Researcher: The target is a DUF3630 family protein from Vibrionaceae, possibly a single domain: MIFLNKSGSVLHGSALCDELKALLIEHEEYLGSSLIPDLSHINSRAENHTGIDVCDVTFLGGNEYQLDYQYQWSVYNGCADMDLEGEEDSCISFTLEMDGELVFDILEVEQRNTLEEF

The starting design is a 74-residue minibinder: NRQQQLEQKLKYYDYYYQKAEREARIYKKGLNYAKDNGVAKSKYMKRERKYIKSLIKIYRNKKIIRILLRLLQQ

Structure prediction before any mutation:
């Protein structure tokens, strides 16, 4: 869990984004465990060893913010010509609750139903 | 084997569909905020359209892979 340490009421807005970004940078290791997906969609042996890099925080209105981040993945095969690596850019929204908790919108979507809206 | 390769490709496209859909929703929220508050919105408009176009391409590829998998399982 990640909390913004505030006494009194929270005033949401773009002015808070720098403070939220600094807070999220302090928690990059925790965020790595939460925000880096199972990499098996890339390769069954793909791994992340470095966590995420926090890039930016943007205000979305209400109590909602956008986190922009990136992370790296690699595949070690024991043969140098078969090693693979890459980088992913991603974003996620979070809400800043009245008690100061940051709640991230981590999707749990069934794979079979994703395309009916198109 | 060939079935496993197709299943891996489908898993890859399923992930990137979910990612693009979430990201398009987030950028749409940012665009709406910018419109309502008179903030610069040009980057939000380009980003949302980019992700919608990505979703269409991913949907088409997933449909093809599902057809191929069905044929292999006959």
């Amino acid at each position: 869990m990640i909390f913004l340490n505030k006494s009194g009421s929270v005033l949401h807005g773009s002015a808070l984004c720098d403070e939220l970004k600094a807070l999220l940078i302090e928690h990059e290791e925790y965020l790595g465990s939460s925000l880096i997906p199972d990499l098996s969609h890339i390769n069954s042996r793909a791994e992340n060893h470095t966590g995420i890099d926090v890039c930016d925080v943007t205000f979305l209105g209400g109590n909602e913010y956008q986190l922009d981040y990136q992370y790296q993945w690699s595949v070690y095969n024991g043969c140098a010509d078969m090693d693979l690596e890459g980088e992913e850019d991603s974003c996620i929204s979070f809400t800043l609750e009245m008690d100061g908790e940051l709640v991230f919108d981590i999707l749990e979507v069934e794979q079979r139903n994703t395309l009916e809206e198109f | 084997n060939r079935q496993q390769q197709l299943e891996q490709k489908l898993k890859y496209y399923d992930y990137y569909y979910q990612k693009a859909e979430r990201e398009a929703r987030i950028y749409k929220k940012g665009l709406n905020y910018a419109k309502d508050n008179g903030v610069a919105k040009s980057k939000y408009m380009k980003r949302e359209r980019k992700y919608i176009k990505s979703l269409i391409k991913i949907y088409r590829n997933k449909k093809i892979i599902r057809i191929l998998l069905r044929l292999l399982q006959q």

Where do they meet?

Modeller: The binder's first helix runs from a target loop at Ser40 and His41, across the strand containing Cys91, to Phe59 and Leu60. All structures here are predictions, and effects on binding are inferred from those models rather than measured.

Researcher: What does R22Q do to the binder?

Modeller: It brings a large predicted loss. Arg22, in the first helix, rests against target Leu107, and with glutamine no reliable complex emerges. Lost packing may contribute, but the cause is uncertain.

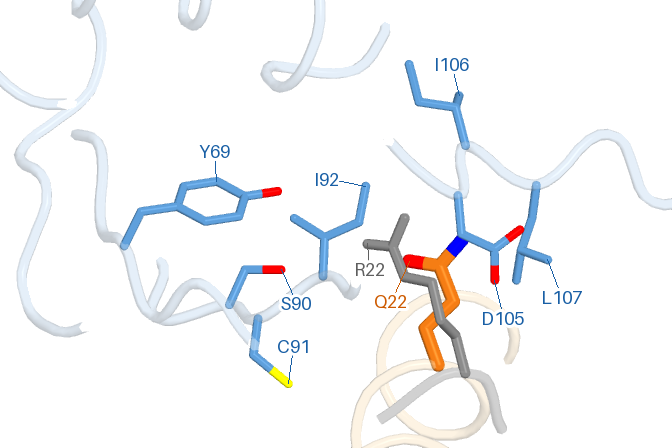
R22Q overlaid on the starting pose near target Leu107, with the old side chain gray, the new one orange and target residues blue. Only one of the repeated predictions is pictured each time, with dashes for its possible hydrogen bonds; a bond that most other predictions lack is treated as absent in the text.

Researcher: And Y17E+I52W?

Modeller: The modelled interface improves, making this the parent sequence, the one later variants build on. Neither position, one in each helix, touches the target consistently before or after, so contacts don't explain the gain.

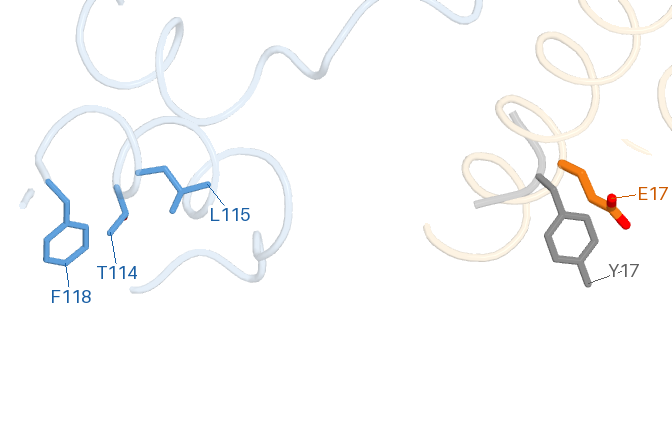
Y17E with target Thr114, Leu115 and Phe118.

Researcher: How does R22H+I65V+R66K fare?

Modeller: It comes out ahead in the prediction and is carried forward. Arg22 has no stable contact in the parent, whereas His22 lies against target Leu107 and hydrogen-bonds to the Asp105 backbone. A compact polar ring plausibly suits both jobs, though credit cannot be divided among the replacements. In the second helix, position 65 stays clear of the target, and Lys66 grazes target Glu117 and Phe118.

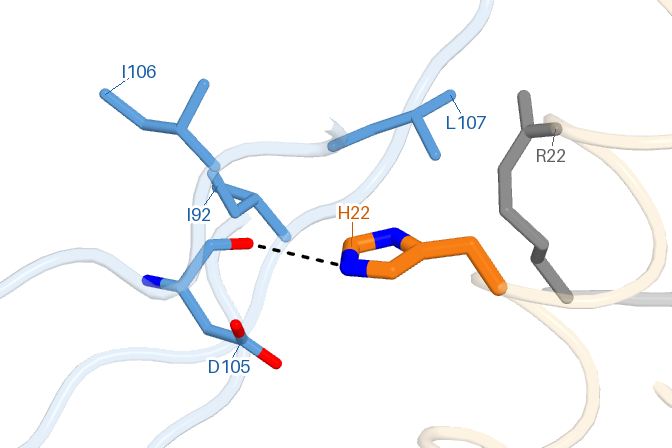
R22H with target Ile92, Asp105 and Leu107.

Researcher: What about A34Y?

Modeller: The variant underperforms badly in silico. Ala34 in the first helix makes no lasting target contact, and tyrosine leaves no dependable pose. The ring may crowd either the binder's own fold or the target surface beside it.

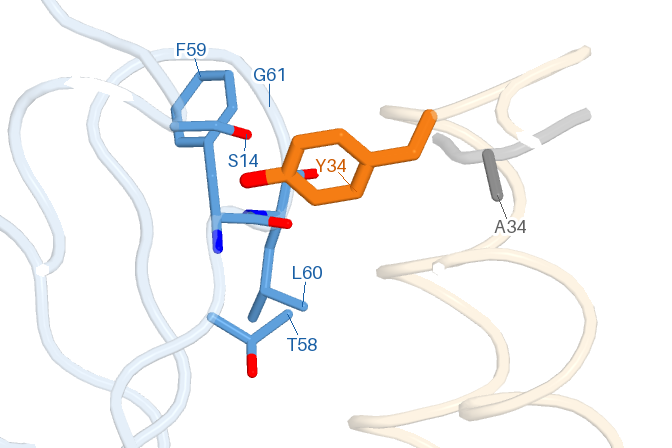
A34Y overlaid on the parent's pose near target Thr58, Phe59 and Leu60.

Researcher: What happens with D14E+E23D+K66S?

Modeller: The prediction is about level, so the parent stays. Lengthening Asp14 gives up its salt bridge to target Arg112. Shortening Glu23 keeps contact with target Cys91 but loses the hydrogen bond to its backbone, and Ser66 makes no regular contact. Binder Lys19 switches its bonding to target Ser90 and Cys91, perhaps compensating.

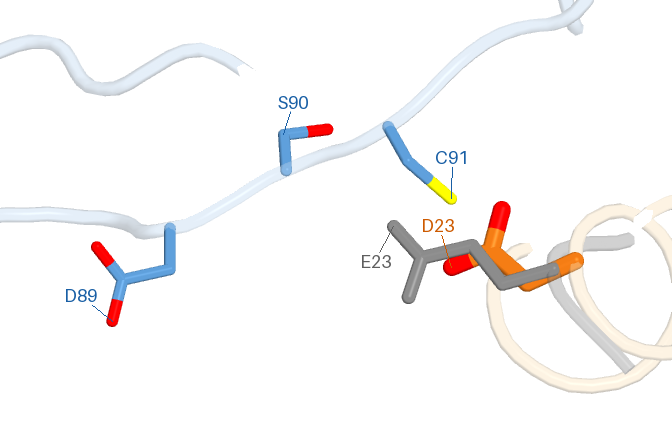
E23D with target Asp89, Ser90 and Cys91.

Researcher: And K66E?

Modeller: The modelled interface deteriorates. Position 66 loses its light touch on target Glu117 and Phe118, and binder Gln8 and Lys11 lose hydrogen bonds to the target's Ser40 loop. Since serine is tolerated in the previous combination, repulsion from Glu117 seems likelier than a need for lysine.

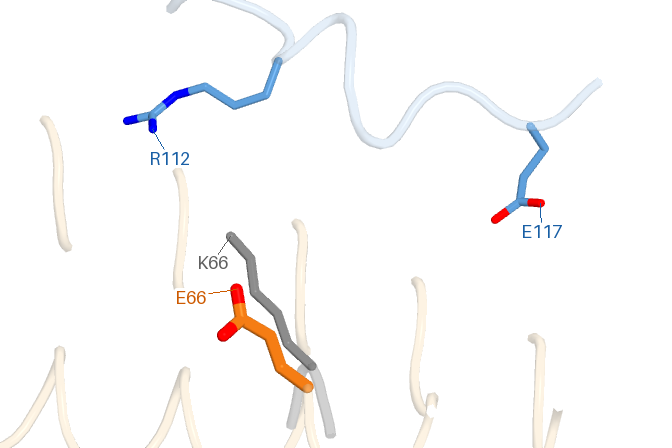
K66E with target Arg112 and Glu117.

Researcher: What does K66R+R70M give?

Modeller: No appreciable predicted change, and the parent is kept. Arg66 forms a salt bridge with target Glu117, and both new side chains lean on target Phe118. However, binder Asp14 now sits near Glu117, and those like charges may offset any benefit.

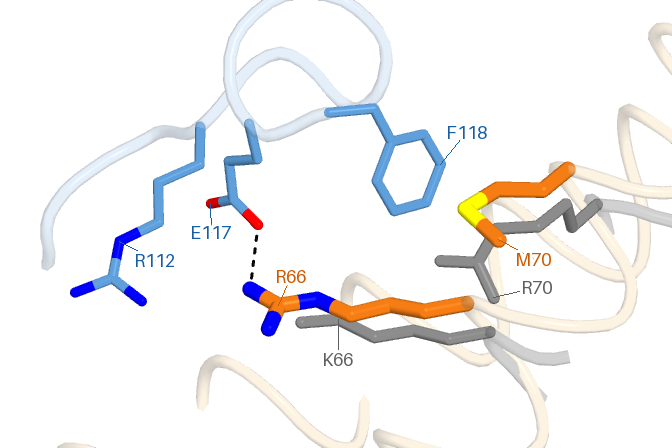
K66R+R70M with target Arg112, Glu117 and Phe118.

Researcher: How about R47Y?

Modeller: It outperforms the parent in silico and replaces it. Arg47 in the second helix forms salt bridges with target Asp56 and Asp68, whereas tyrosine settles against target Thr58, taking over from binder Tyr44. Binder Leu69 also reaches target Arg112. A ring lying on the strand apparently serves better than exposed ion pairs, which compete with water.

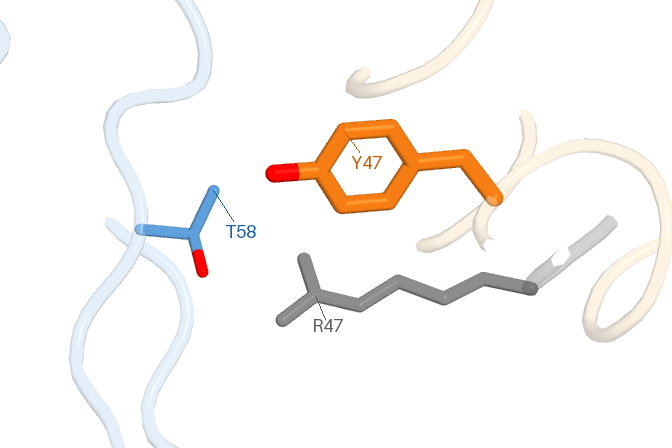
R47Y beside target Thr58, with the old binder overlaid on the new pose.

Researcher: What comes of Q8T+Y33R?

Modeller: A large predicted loss. Gln8 hydrogen-bonds to the backbone of target Ser40 and His41, while the shorter threonine only meets target Ile42. Binder Lys11 loses Ser40 too. Farther along the helix, Arg33 still covers target Phe59, Leu60 and Gly61, but puts charge on a nonpolar patch. Either replacement could be responsible.

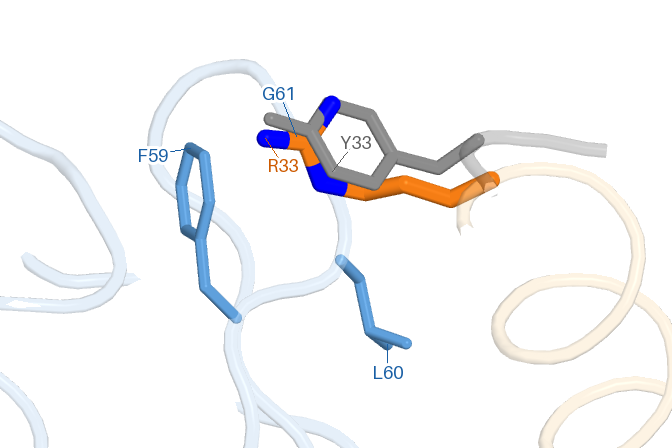
Y33R with target Phe59, Leu60 and Gly61.

Researcher: And E17W+R70Q?

Modeller: It ties with the parent in silico and is not adopted. Both positions gain contacts: Trp17 with target Arg112 and Phe118, Gln70 with target Leu115. Binder Tyr27 and Leu69 meanwhile let go of target Gln66 and Arg112 respectively, so the packing may simply be redistributed.

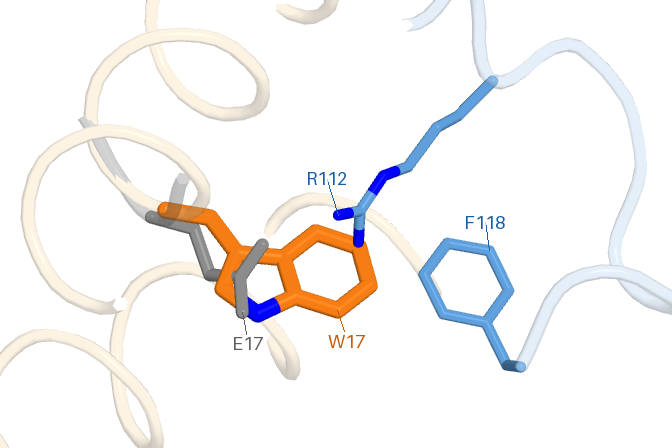
E17W with target Arg112 and Phe118.

Researcher: What does Y12E do?

Modeller: It comes out behind in the prediction. Tyr12 only brushes target His41 and Ile42, yet with glutamate that contact disappears, the binder shifts, and its Gln8 and Lys11 lose their hydrogen bonds to the loop. The ring may help seat this stretch of helix.

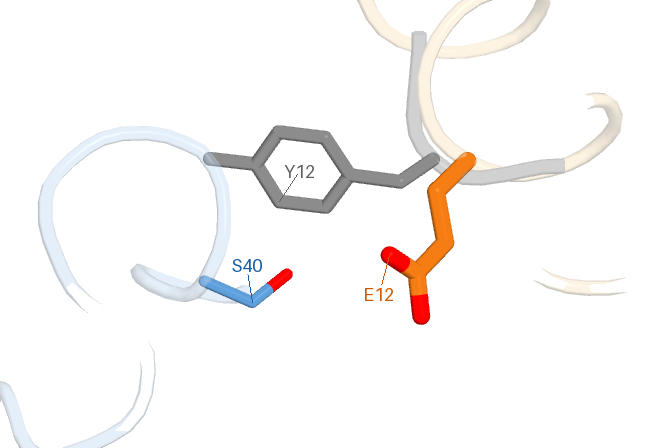
Y12E near target Ser40, with the old binder overlaid on the new pose.

Researcher: How does Q8R+I26W turn out?

Modeller: The modelled interface deteriorates sharply, leaving no trustworthy pose. In the parent, Gln8 bonds to the target loop's backbone, and Ile26 nestles among target Gln66, Cys91, Ile92 and Ser93. Tryptophan may be too bulky there, or arginine may disrupt the loop bonds.

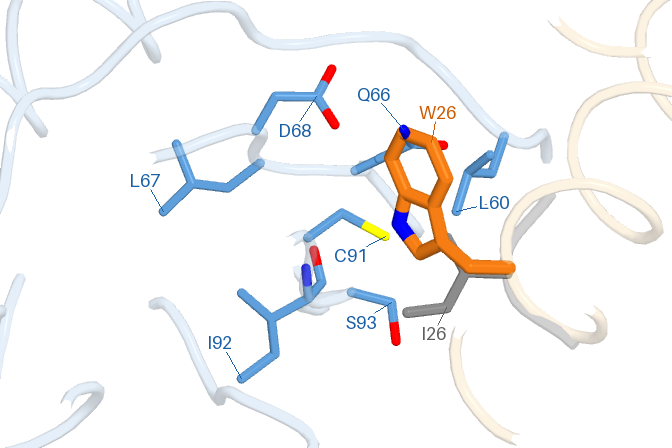
I26W overlaid on the parent's pose among target Gln66, Cys91, Ile92 and Ser93.

Researcher: What about D14N+Y44E?

Modeller: A predicted gain, and this becomes the parent sequence. Asn14 trades aspartate's salt bridge with target Arg112 for a hydrogen bond and adds another to the backbone of target Glu110. An amide can both donate and accept, which may suit this loop. Position 44 in the second helix has no persistent contact either way, but could still contribute, and nearby binder Tyr47 gains target Gln66.

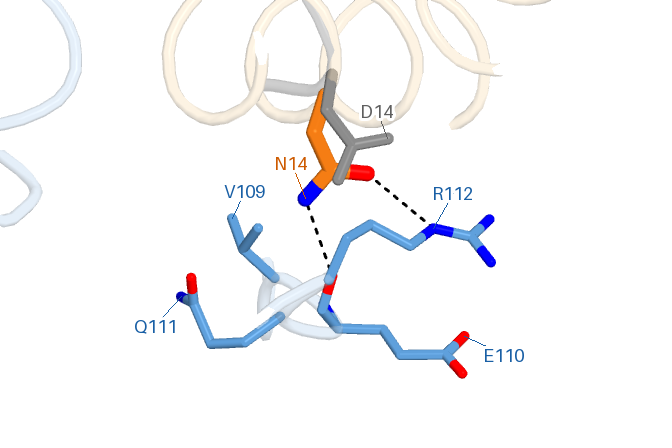
D14N with target Val109, Glu110 and Arg112.

Researcher: And Q3R+H22Q?

Modeller: The prediction hardly moves, so the parent stands. Position 3 stays off the target. Gln22 keeps the bond to the target's Asp105 backbone but releases Leu107, which binder Lys19 picks up. Glutamine is therefore tolerated here, unlike in the starting design, so its effect appears to depend on the surrounding sequence.

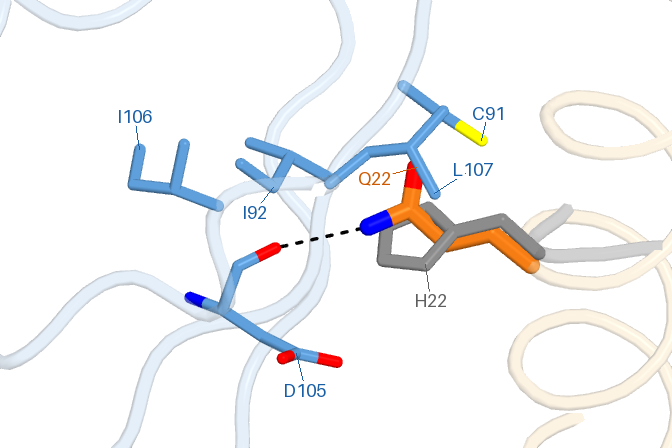
H22Q with target Asp105, Ile106 and Leu107.

Researcher: What does Y47F change?

Modeller: It finishes level in silico and is not retained. Without the hydroxyl, the ring loses its contact and hydrogen bond with target Gln66, but keeps Thr58 and gains Leu60. That suggests the ring matters more than the hydroxyl.

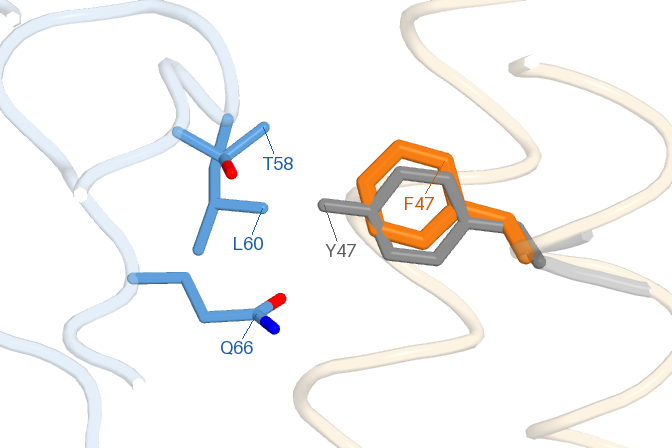
Y47F with target Thr58, Leu60 and Gln66.

Researcher: How does G30I fare?

Modeller: It underperforms in silico. Gly30 in the first helix skims target Leu60. Isoleucine presses on target Thr58 and Leu60, but binder Tyr47 loses Thr58 and Gln66. The added bulk seems to displace a more useful neighbour.

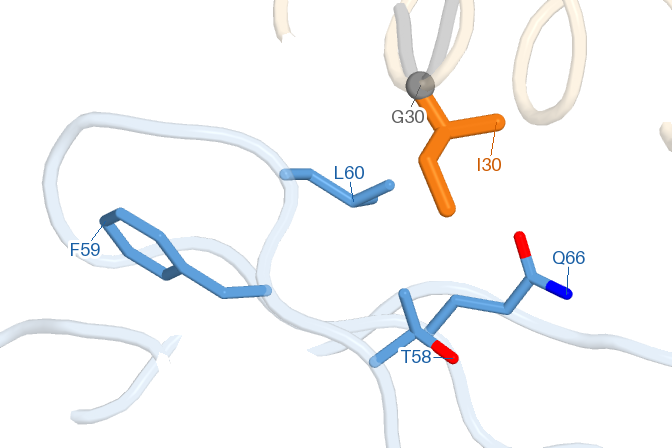
G30I with target Thr58, Leu60 and Gln66.

Researcher: And N14I+K19A?

Modeller: It falls far behind in the prediction. Ile14 cannot make asparagine's hydrogen bonds to target Glu110 and Arg112, and only grazes Val109 and Thr114. Ala19 lacks lysine's bond to the target's Asp89 backbone and its contact with Ser90. The binder shifts and loses its bonds to the Ser40 loop, suggesting that one or both polar side chains help position the helix.

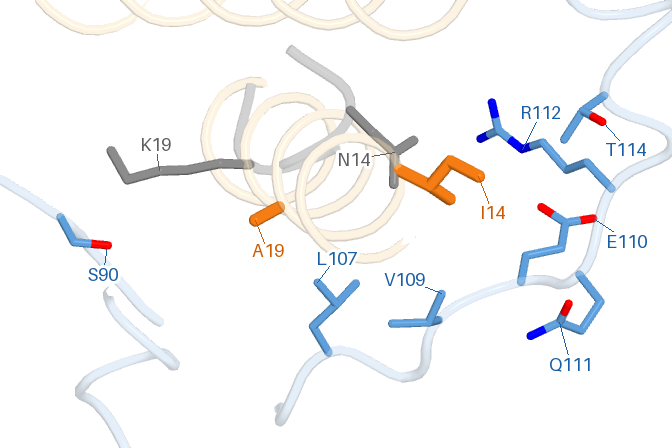
N14I+K19A with target Ser90, Leu107, Glu110 and Arg112.

Researcher: What happens with L10W+Y12L?

Modeller: The predicted loss is large. Trp10 extends leucine's contact with target Arg112 to Asn113 and Thr114, while Leu12 exchanges a faint touch on target His41 for one on Leu39. The pose moves, and binder Gln8 and Lys11 again lose their loop bonds. This echoes Y12E, although tryptophan's bulk may contribute.

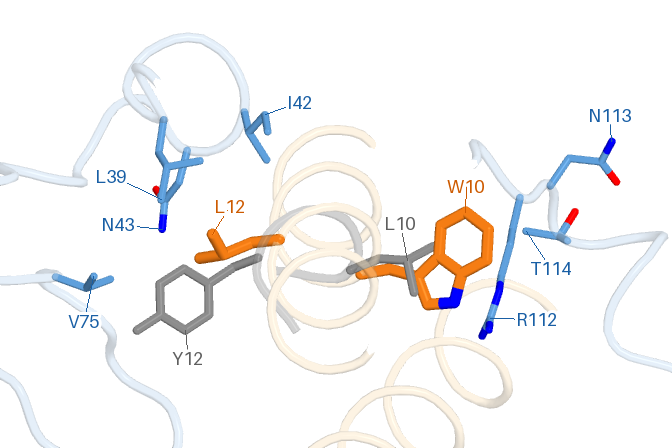
L10W+Y12L near target Leu39, Arg112 and Thr114, with the old binder overlaid on the new pose.

Researcher: Which design is best overall?

Modeller: The one carrying D14N+Y17E+R22H+Y44E+R47Y+I52W+I65V+R66K, which comes out far ahead of the start with a confidently predicted interface: NRQQQLEQKLKYYNYYEQKAEHEARIYKKGLNYAKDNGVAKSKEMKYERKYWKSLIKIYRNKKIVKILLRLLQQ

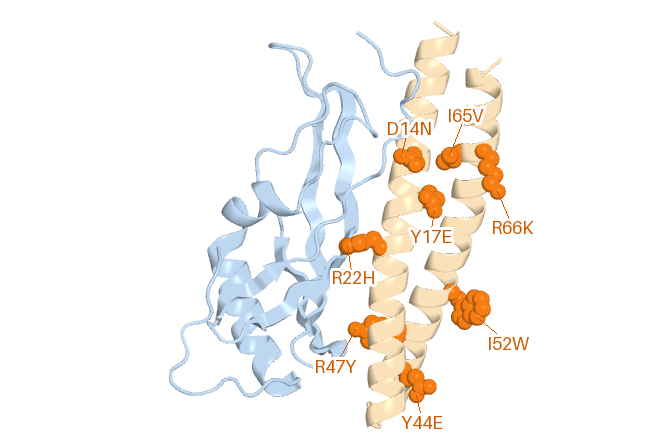
The final complex, with the target pale blue, the binder pale orange and side chains that differ from the start as orange spheres.

Researcher: So what does this target want from a binder?

Modeller: The predictions favor a long helix whose polar side chains reach the target's backbone: Gln8 to Ser40 and His41, Asn14 to Glu110, Lys19 to Asp89, His22 to Asp105 and Glu23 to Cys91. Binder Lys11 reinforces the Ser40 loop, whose hydrogen bonds vanish in several weaker variants, and Lys29 pairs with target Glu64.

For packing, they favor binder Tyr15 and Tyr16 around target His41, Ile26 against the Cys91 strand, Tyr33 over Phe59 and Leu60, and an aromatic ring at binder position 47 on target Thr58. Many of these are never varied alone, so their individual worth is uncertain.

They also favor keeping binder Tyr12 and small residues at 30 and 34. They count against glutamate at 66 and, from combined replacements only, against swapping out Gln8, enlarging Ile26 or making both 14 and 19 nonpolar. Extra contacts around target Phe118 bring no net predicted gain, and added bulk is best avoided wherever it displaces existing contacts.